Designing a minibinder for an Enterovirga peptidase YpeB-like protein

The target is a peptidase YpeB-like protein from Enterovirga.

Target sequence: MWRALGIVLILLGGAEPSGAADPPEELAACLSSGDAEEAVASRRVIRPAAAIGAARDAVPNGDVLRASLCRDGGALVYRITTLRGDGRLARVTVDAPSGKVRSIH

Starting binder: GVSDEDIEELFRYFLAMRRGDDEALKELVRLLRKYPDPDEIEREADRARRRYPDYSEEFEKFREDIRSWKRNGVLMDFYLQ

Predicted complex (target, then binder):
Amino acid sequence: MWRALGIVLILLGGAEPSGAADPPEELAACLSSGDAEEAVASRRVIRPAAAIGAARDAVPNGDVLRASLCRDGGALVYRITTLRGDGRLARVTVDAPSGKVRSIH
Amino acid sequence: GVSDEDIEELFRYFLAMRRGDDEALKELVRLLRKYPDPDEIEREADRARRRYPDYSEEFEKFREDIRSWKRNGVLMDFYLQ
């Protein structure tokens, strides 16, 4: 159906400049699913559920939408995106080995 | 079920989210929550993957995110057991 072709066209038609304010180091620095699973399994980092809990505690009434395991410098961090009740996103960075909240933006 | 239009929107928002679009992340989660049975979304994603073989890698990542959403209620780049 044209609606299936519409997926391709709509996605390509969304070629509006979406790269403005793109933080490239952040996107390029995140681990693949396999590498992230290995880091958790080897206990180099805390479990994702613990990091999500720390982020939820740091942003009261926050709704956690996404969690990624990424590098920041030489360190592993969880990047956790929460939705506040007012509709704004808050990004919580959690030191992945320790579970310490490093920043909230 | 999940309509063809909603699968199209889910995948479009997924691709935009991967490029760093925060509004797309919010819309993706909104649509995911519209369907209380995430198994239906996963089945429709498999059908869409076969229809668009040029996007096979992107659909595999999309399917992984749906599975993570199904198990955890959070989009993750990896599975939580």

All structures and binding changes here are computed predictions, and none has been checked by experiment.

1. We begin with D77T in the starting binder, our template until something beats it. This loop aspartate forms a salt bridge with target R66 and a hydrogen bond with target S68. The predicted effect is positive, and T77 enters the template. The binder shifts, and threonine rests against R66 while pairing backbones with target A67. Binder F78 and L80 leave target P48, but F78 gains target S32 and binder Y79 gains target L27 and A28. Perhaps threonine's taste for extended backbones outweighs the lost salt bridge.

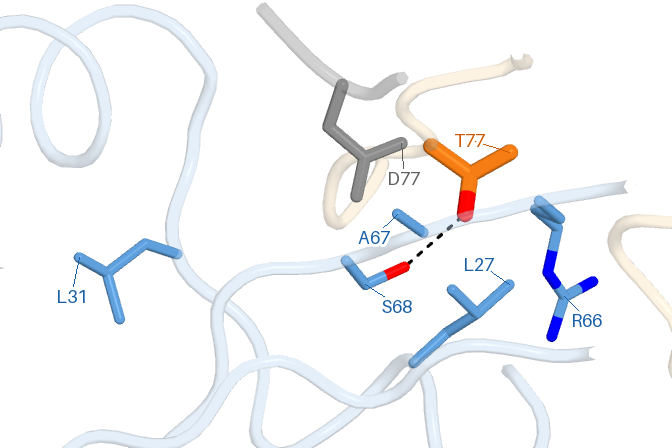
D77T near target L27, L31, R66, A67 and S68, with the old side chain gray, the new one orange and target residues blue. Throughout, dashed lines are the polar contacts of just the one model drawn; a bond that most other predictions lack is treated as absent in the text.

2. Next is R33Y, at a helix 2 arginine that pairs with target D63. Here the predicted effect is negative. Tyrosine finds no lasting partner, and the binder moves, picking up target E25 and E26 but losing contacts with R66 and P48. The charge pair probably helps anchor this helix.

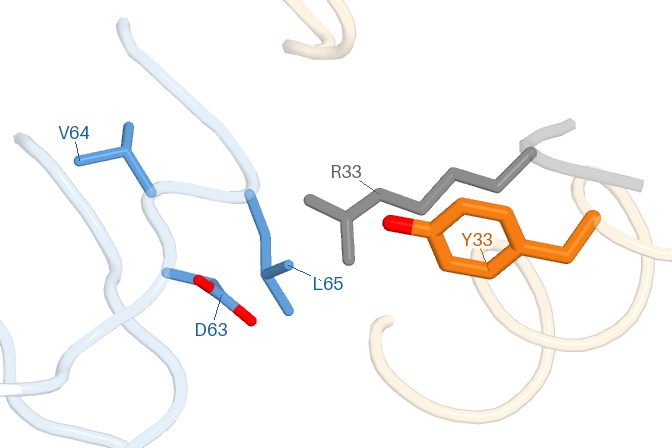
R33Y beside target D63, V64 and L65.

3. E64A replaces a helix 4 glutamate that hydrogen-bonds to target S33. The predicted effect is neutral, so we keep the template. Alanine cannot make that bond, which suggests it contributes little.

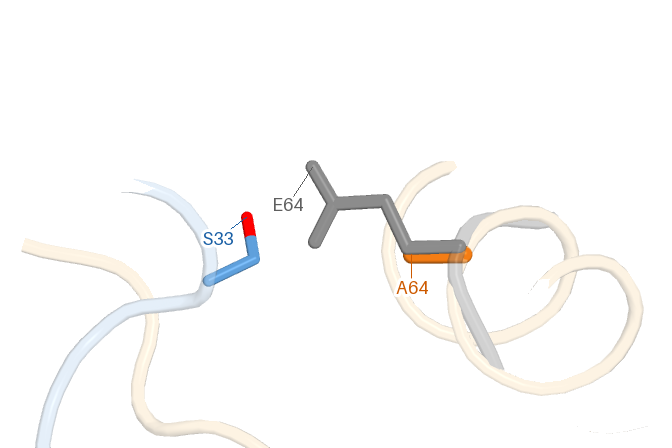
E64A beside target S33.

4. Now take L25I+R33A, both in helix 2. The leucine nestles against target L65, R66 and T81, and the arginine pairs with target D63. The predicted effect is strongly negative, and no reliable bound arrangement emerges. Alanine removes the charge, while isoleucine branches closer to the backbone and may fit poorly. We cannot apportion the damage between them.

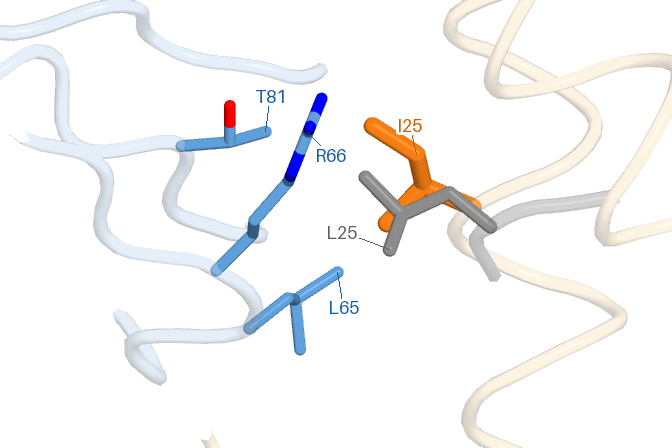
L25I with target L65, R66 and T81.

5. With E5A we come to a helix 1 glutamate that has no lasting hold on the target. Predicted binding is essentially unchanged. Alanine makes no steady contact either, so this charge seems dispensable.

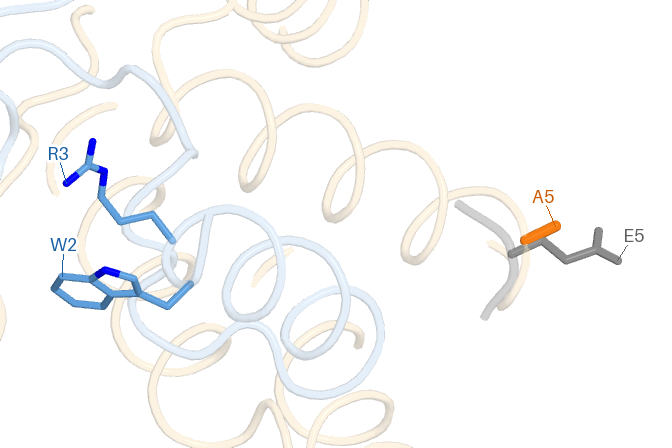
E5A near target W2 and R3.

6. F11K, also in helix 1, replaces a phenylalanine without a regular target partner. The swap has a strongly negative predicted effect. Lysine gains no partner, and the binder shifts. Contacts don't explain this, though the ring may support the binder's own fold.

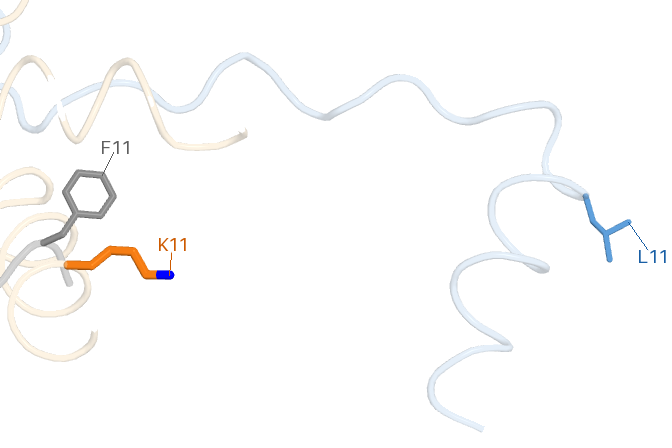
F11K near target L11.

7. What about L15W? In the template, this helix 1 leucine makes no steady target contact. The predicted effect comes out negative. Tryptophan makes none either, although binder D4 now reaches target M1, and binder I7 and F11 meet target W2. Those additions leave the loss unexplained.

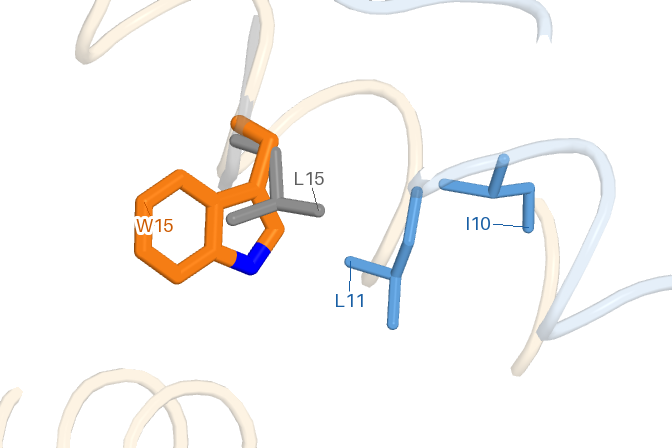
L15W near target I10 and L11.

8. R19I changes a helix 1 arginine that only grazes target P24. We get a negative predicted effect. Isoleucine grazes the same proline, but the binder moves and its Y79 loses target A28. A branched, greasy side chain may suit this peripheral spot poorly.

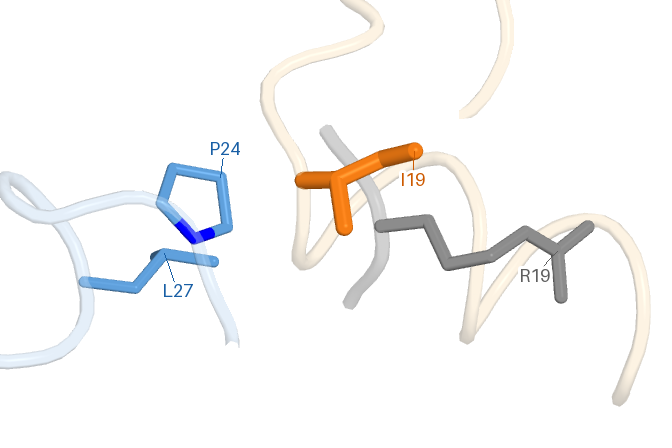
R19I near target P24 and L27.

9. Consider R12E+Y79S. The helix 1 arginine has no steady target partner, while the loop tyrosine lies against target P23, L27 and A28. Together they have a neutral predicted effect, and neither is kept. The binder shifts, its E12 meeting target L5 and its E8 meeting target W2, while S79 holds nothing. Either the tyrosine's packing matters little or the new contacts offset its loss.

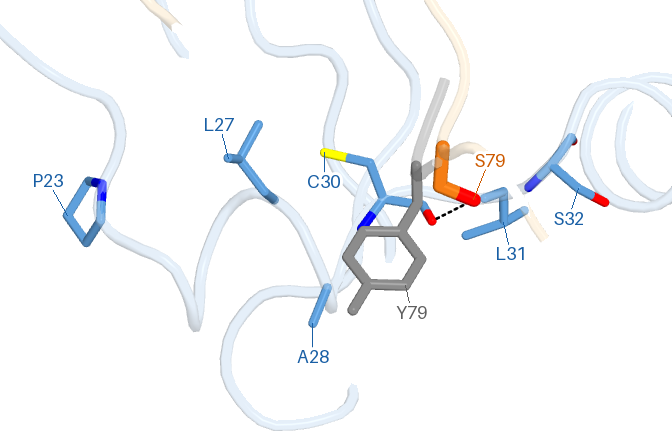
Y79S with target P23, L27, A28, C30, L31 and S32.

10. R12F puts a ring in place of that same unengaged arginine. The prediction hardly moves. Phenylalanine also finds no lasting contact, so position 12 appears tolerant.

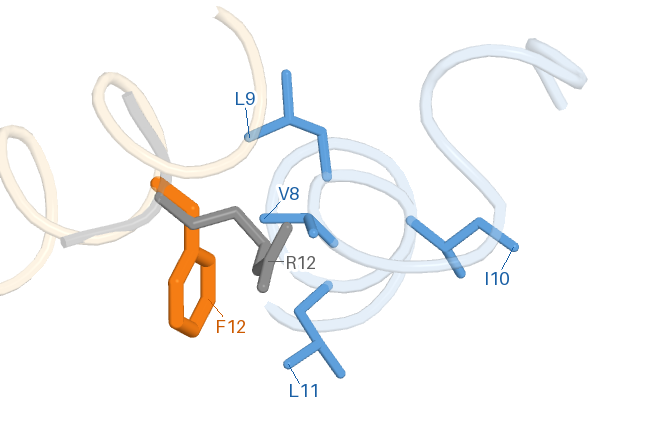
R12F near target V8, L9, I10 and L11.

11. E64K reverses the charge of the glutamate bonded to target S33. The predicted effect is neutral. Lysine keeps a hydrogen bond to S33, but the binder shifts. Its R18 pairs with target E26 while approaching the like-charged R66, its F78 trades target S32 for E37, and its T77 loses R66 and A67. Gains and losses may cancel.

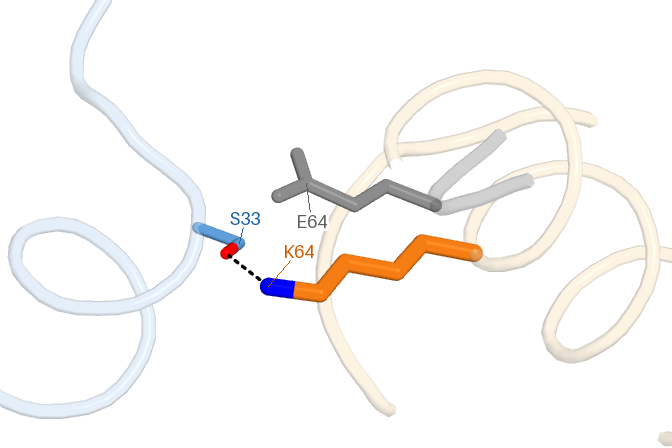
E64K beside target S33.

12. F11W enlarges the helix 1 ring, which has no steady target contact. For this swap the predicted effect is negative. The binder moves, and tryptophan gains no partner. Since lysine fared worse still, the binder's fold may need a hydrophobic group of about phenylalanine's size here.

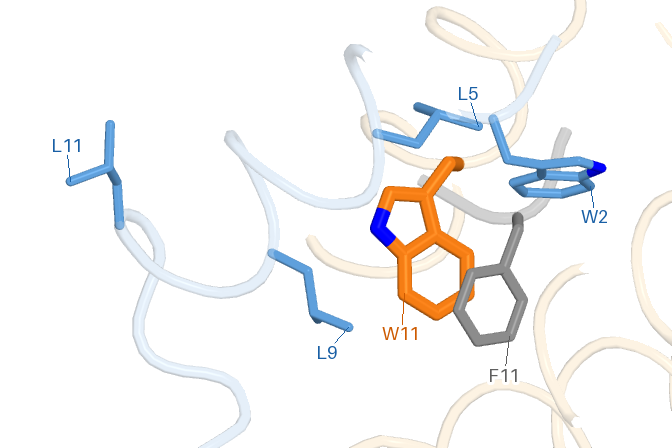
F11W near target W2, L5, L9 and L11.

13. In R19H+E64Y, we replace the arginine grazing target P24 and the glutamate bonded to target S33. The pair leaves predicted binding about level, and the template stands. Histidine brushes target L12 and P24, tyrosine brushes target E37, and binder Y79 loses target L27. Position 19 may accept polar histidine more readily than isoleucine, though the second swap clouds the comparison.

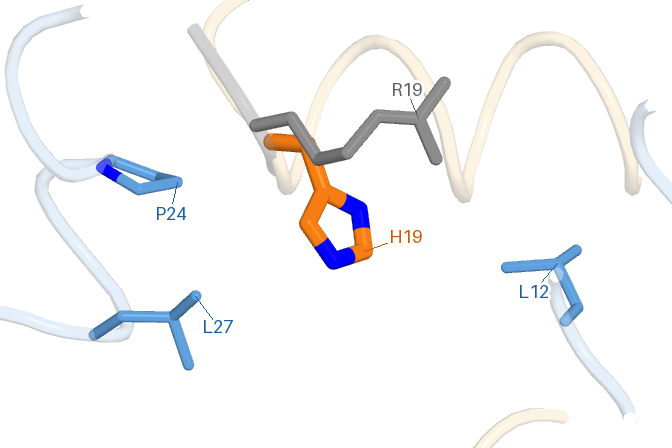
R19H near target L12, P24 and L27.

14. Now we try N72Y+Y79S. The helix 4 asparagine has no lasting target contact, and the loop tyrosine lies on target P23, L27 and A28. The predicted effect is positive, and both swaps join the template. Y72 settles against target P48 and I52, while S79 makes a backbone hydrogen bond with target L31. The ring plausibly covers a hydrophobic patch, and the smaller serine may let the backbones approach. Neither swap is tested alone, so they share the credit.

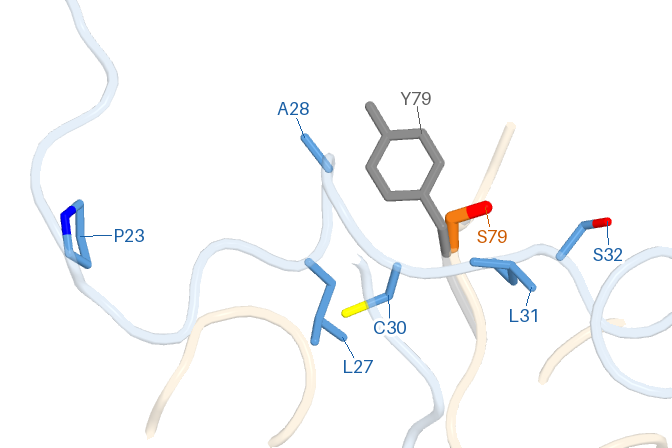
Y79S with target P23, L27, A28, C30, L31 and S32.

15. Q81N shortens the binder's C-terminal residue, which has no steady target partner. Its predicted effect is neutral, and we retain glutamine. Asparagine only skims target S32, probably too lightly to matter.

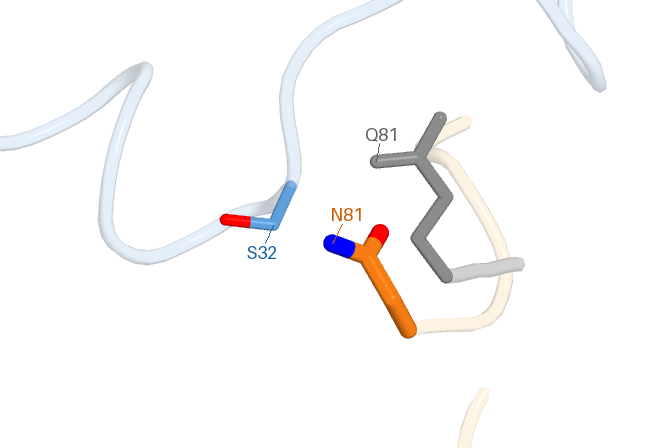
Q81N near target S32, with the old binder laid onto the new pose.

16. G20M+Y72N replaces a loop glycine without steady target contact and the tyrosine lying on target P48 and I52. The predicted effect is strongly negative. Methionine reaches target E26, but asparagine holds nothing, the binder shifts, and its E64 loses target S33. Uncovering the hydrophobic patch could be costly, as could losing a glycine that helps the chain turn. This trial cannot separate the two.

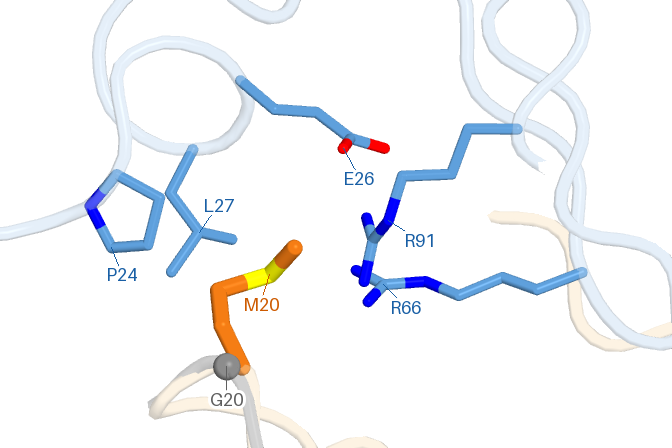
G20M near target P24, E26, L27, R66 and R91, with the old binder laid onto the new pose.

17. D22W changes a helix 2 aspartate that rests on target L89 and forms a salt bridge with target R91. This gives a strongly negative predicted effect. Tryptophan touches target R66, T81, L89 and R91, and binder Y52 gains target W2, but the salt bridge is gone and binder M17 and V74 lose R66. Extra bulk seems a poor substitute for a well-placed charge.

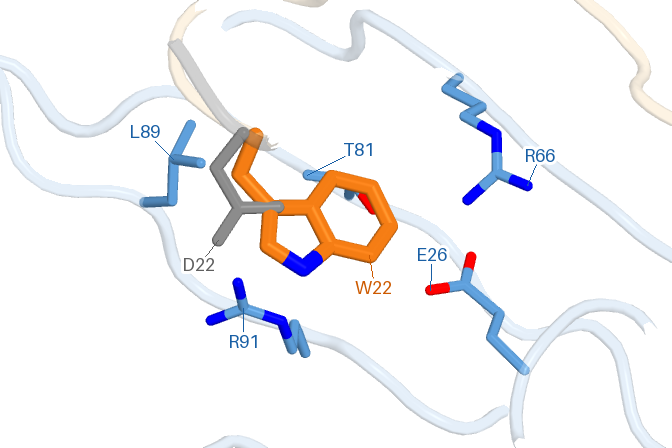
D22W with target E26, R66, T81, L89 and R91, the old binder laid onto the new pose.

The best design is the template from trial 14, carrying N72Y+Y79S and the earlier D77T. Its predicted binding is far better than the starting binder's, and its interface is modelled with confidence.

Final binder: GVSDEDIEELFRYFLAMRRGDDEALKELVRLLRKYPDPDEIEREADRARRRYPDYSEEFEKFREDIRSWKRYGVLMTFSLQ

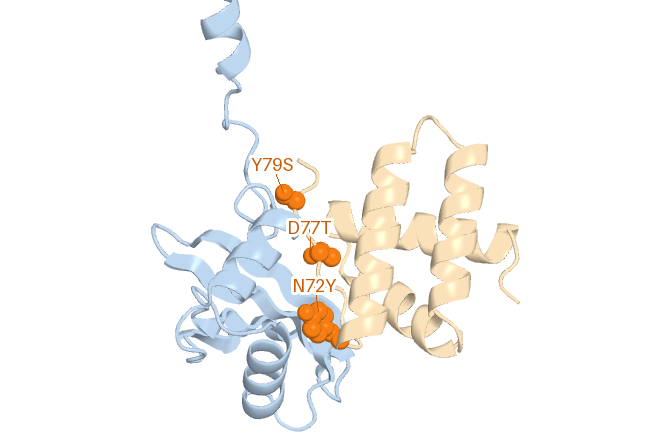
The whole final complex, with the target pale blue, the binder pale orange and side chains that differ from the start as orange spheres.

So what does this target want? The predictions favor a binder that lies across its strands, with hydrophobic packing flanked by charge pairs. On helix 2, that means acidic D22 opposite target R91 and basic R33 opposite target D63. Between them, binder L25 and V29 cover target L65, while binder K26 lies along target L83 and L89.

They also favor an extended loop that offers backbone hydrogen bonds, from binder L75 to target L65 and A67, from T77 to target A67, and from S79 to target L31. Threonine is preferred to aspartate at 77, even beside target R66. Hydrophobic binder residues Y72, V74 and M76 cover the patch around target P48 and I52, and F78 rests on target S32, S33 and A36. Tyrosine at 72 and serine at 79 are supported as a pair.

Binder positions 5, 12, 64 and 81 appear tolerant. The predictions argue against trading either salt bridge for an aromatic ring, against lysine or tryptophan at 11, and against tryptophan at 15 or isoleucine at 19. Changes to L25 and G20 deserve caution, although each was tried only alongside another swap.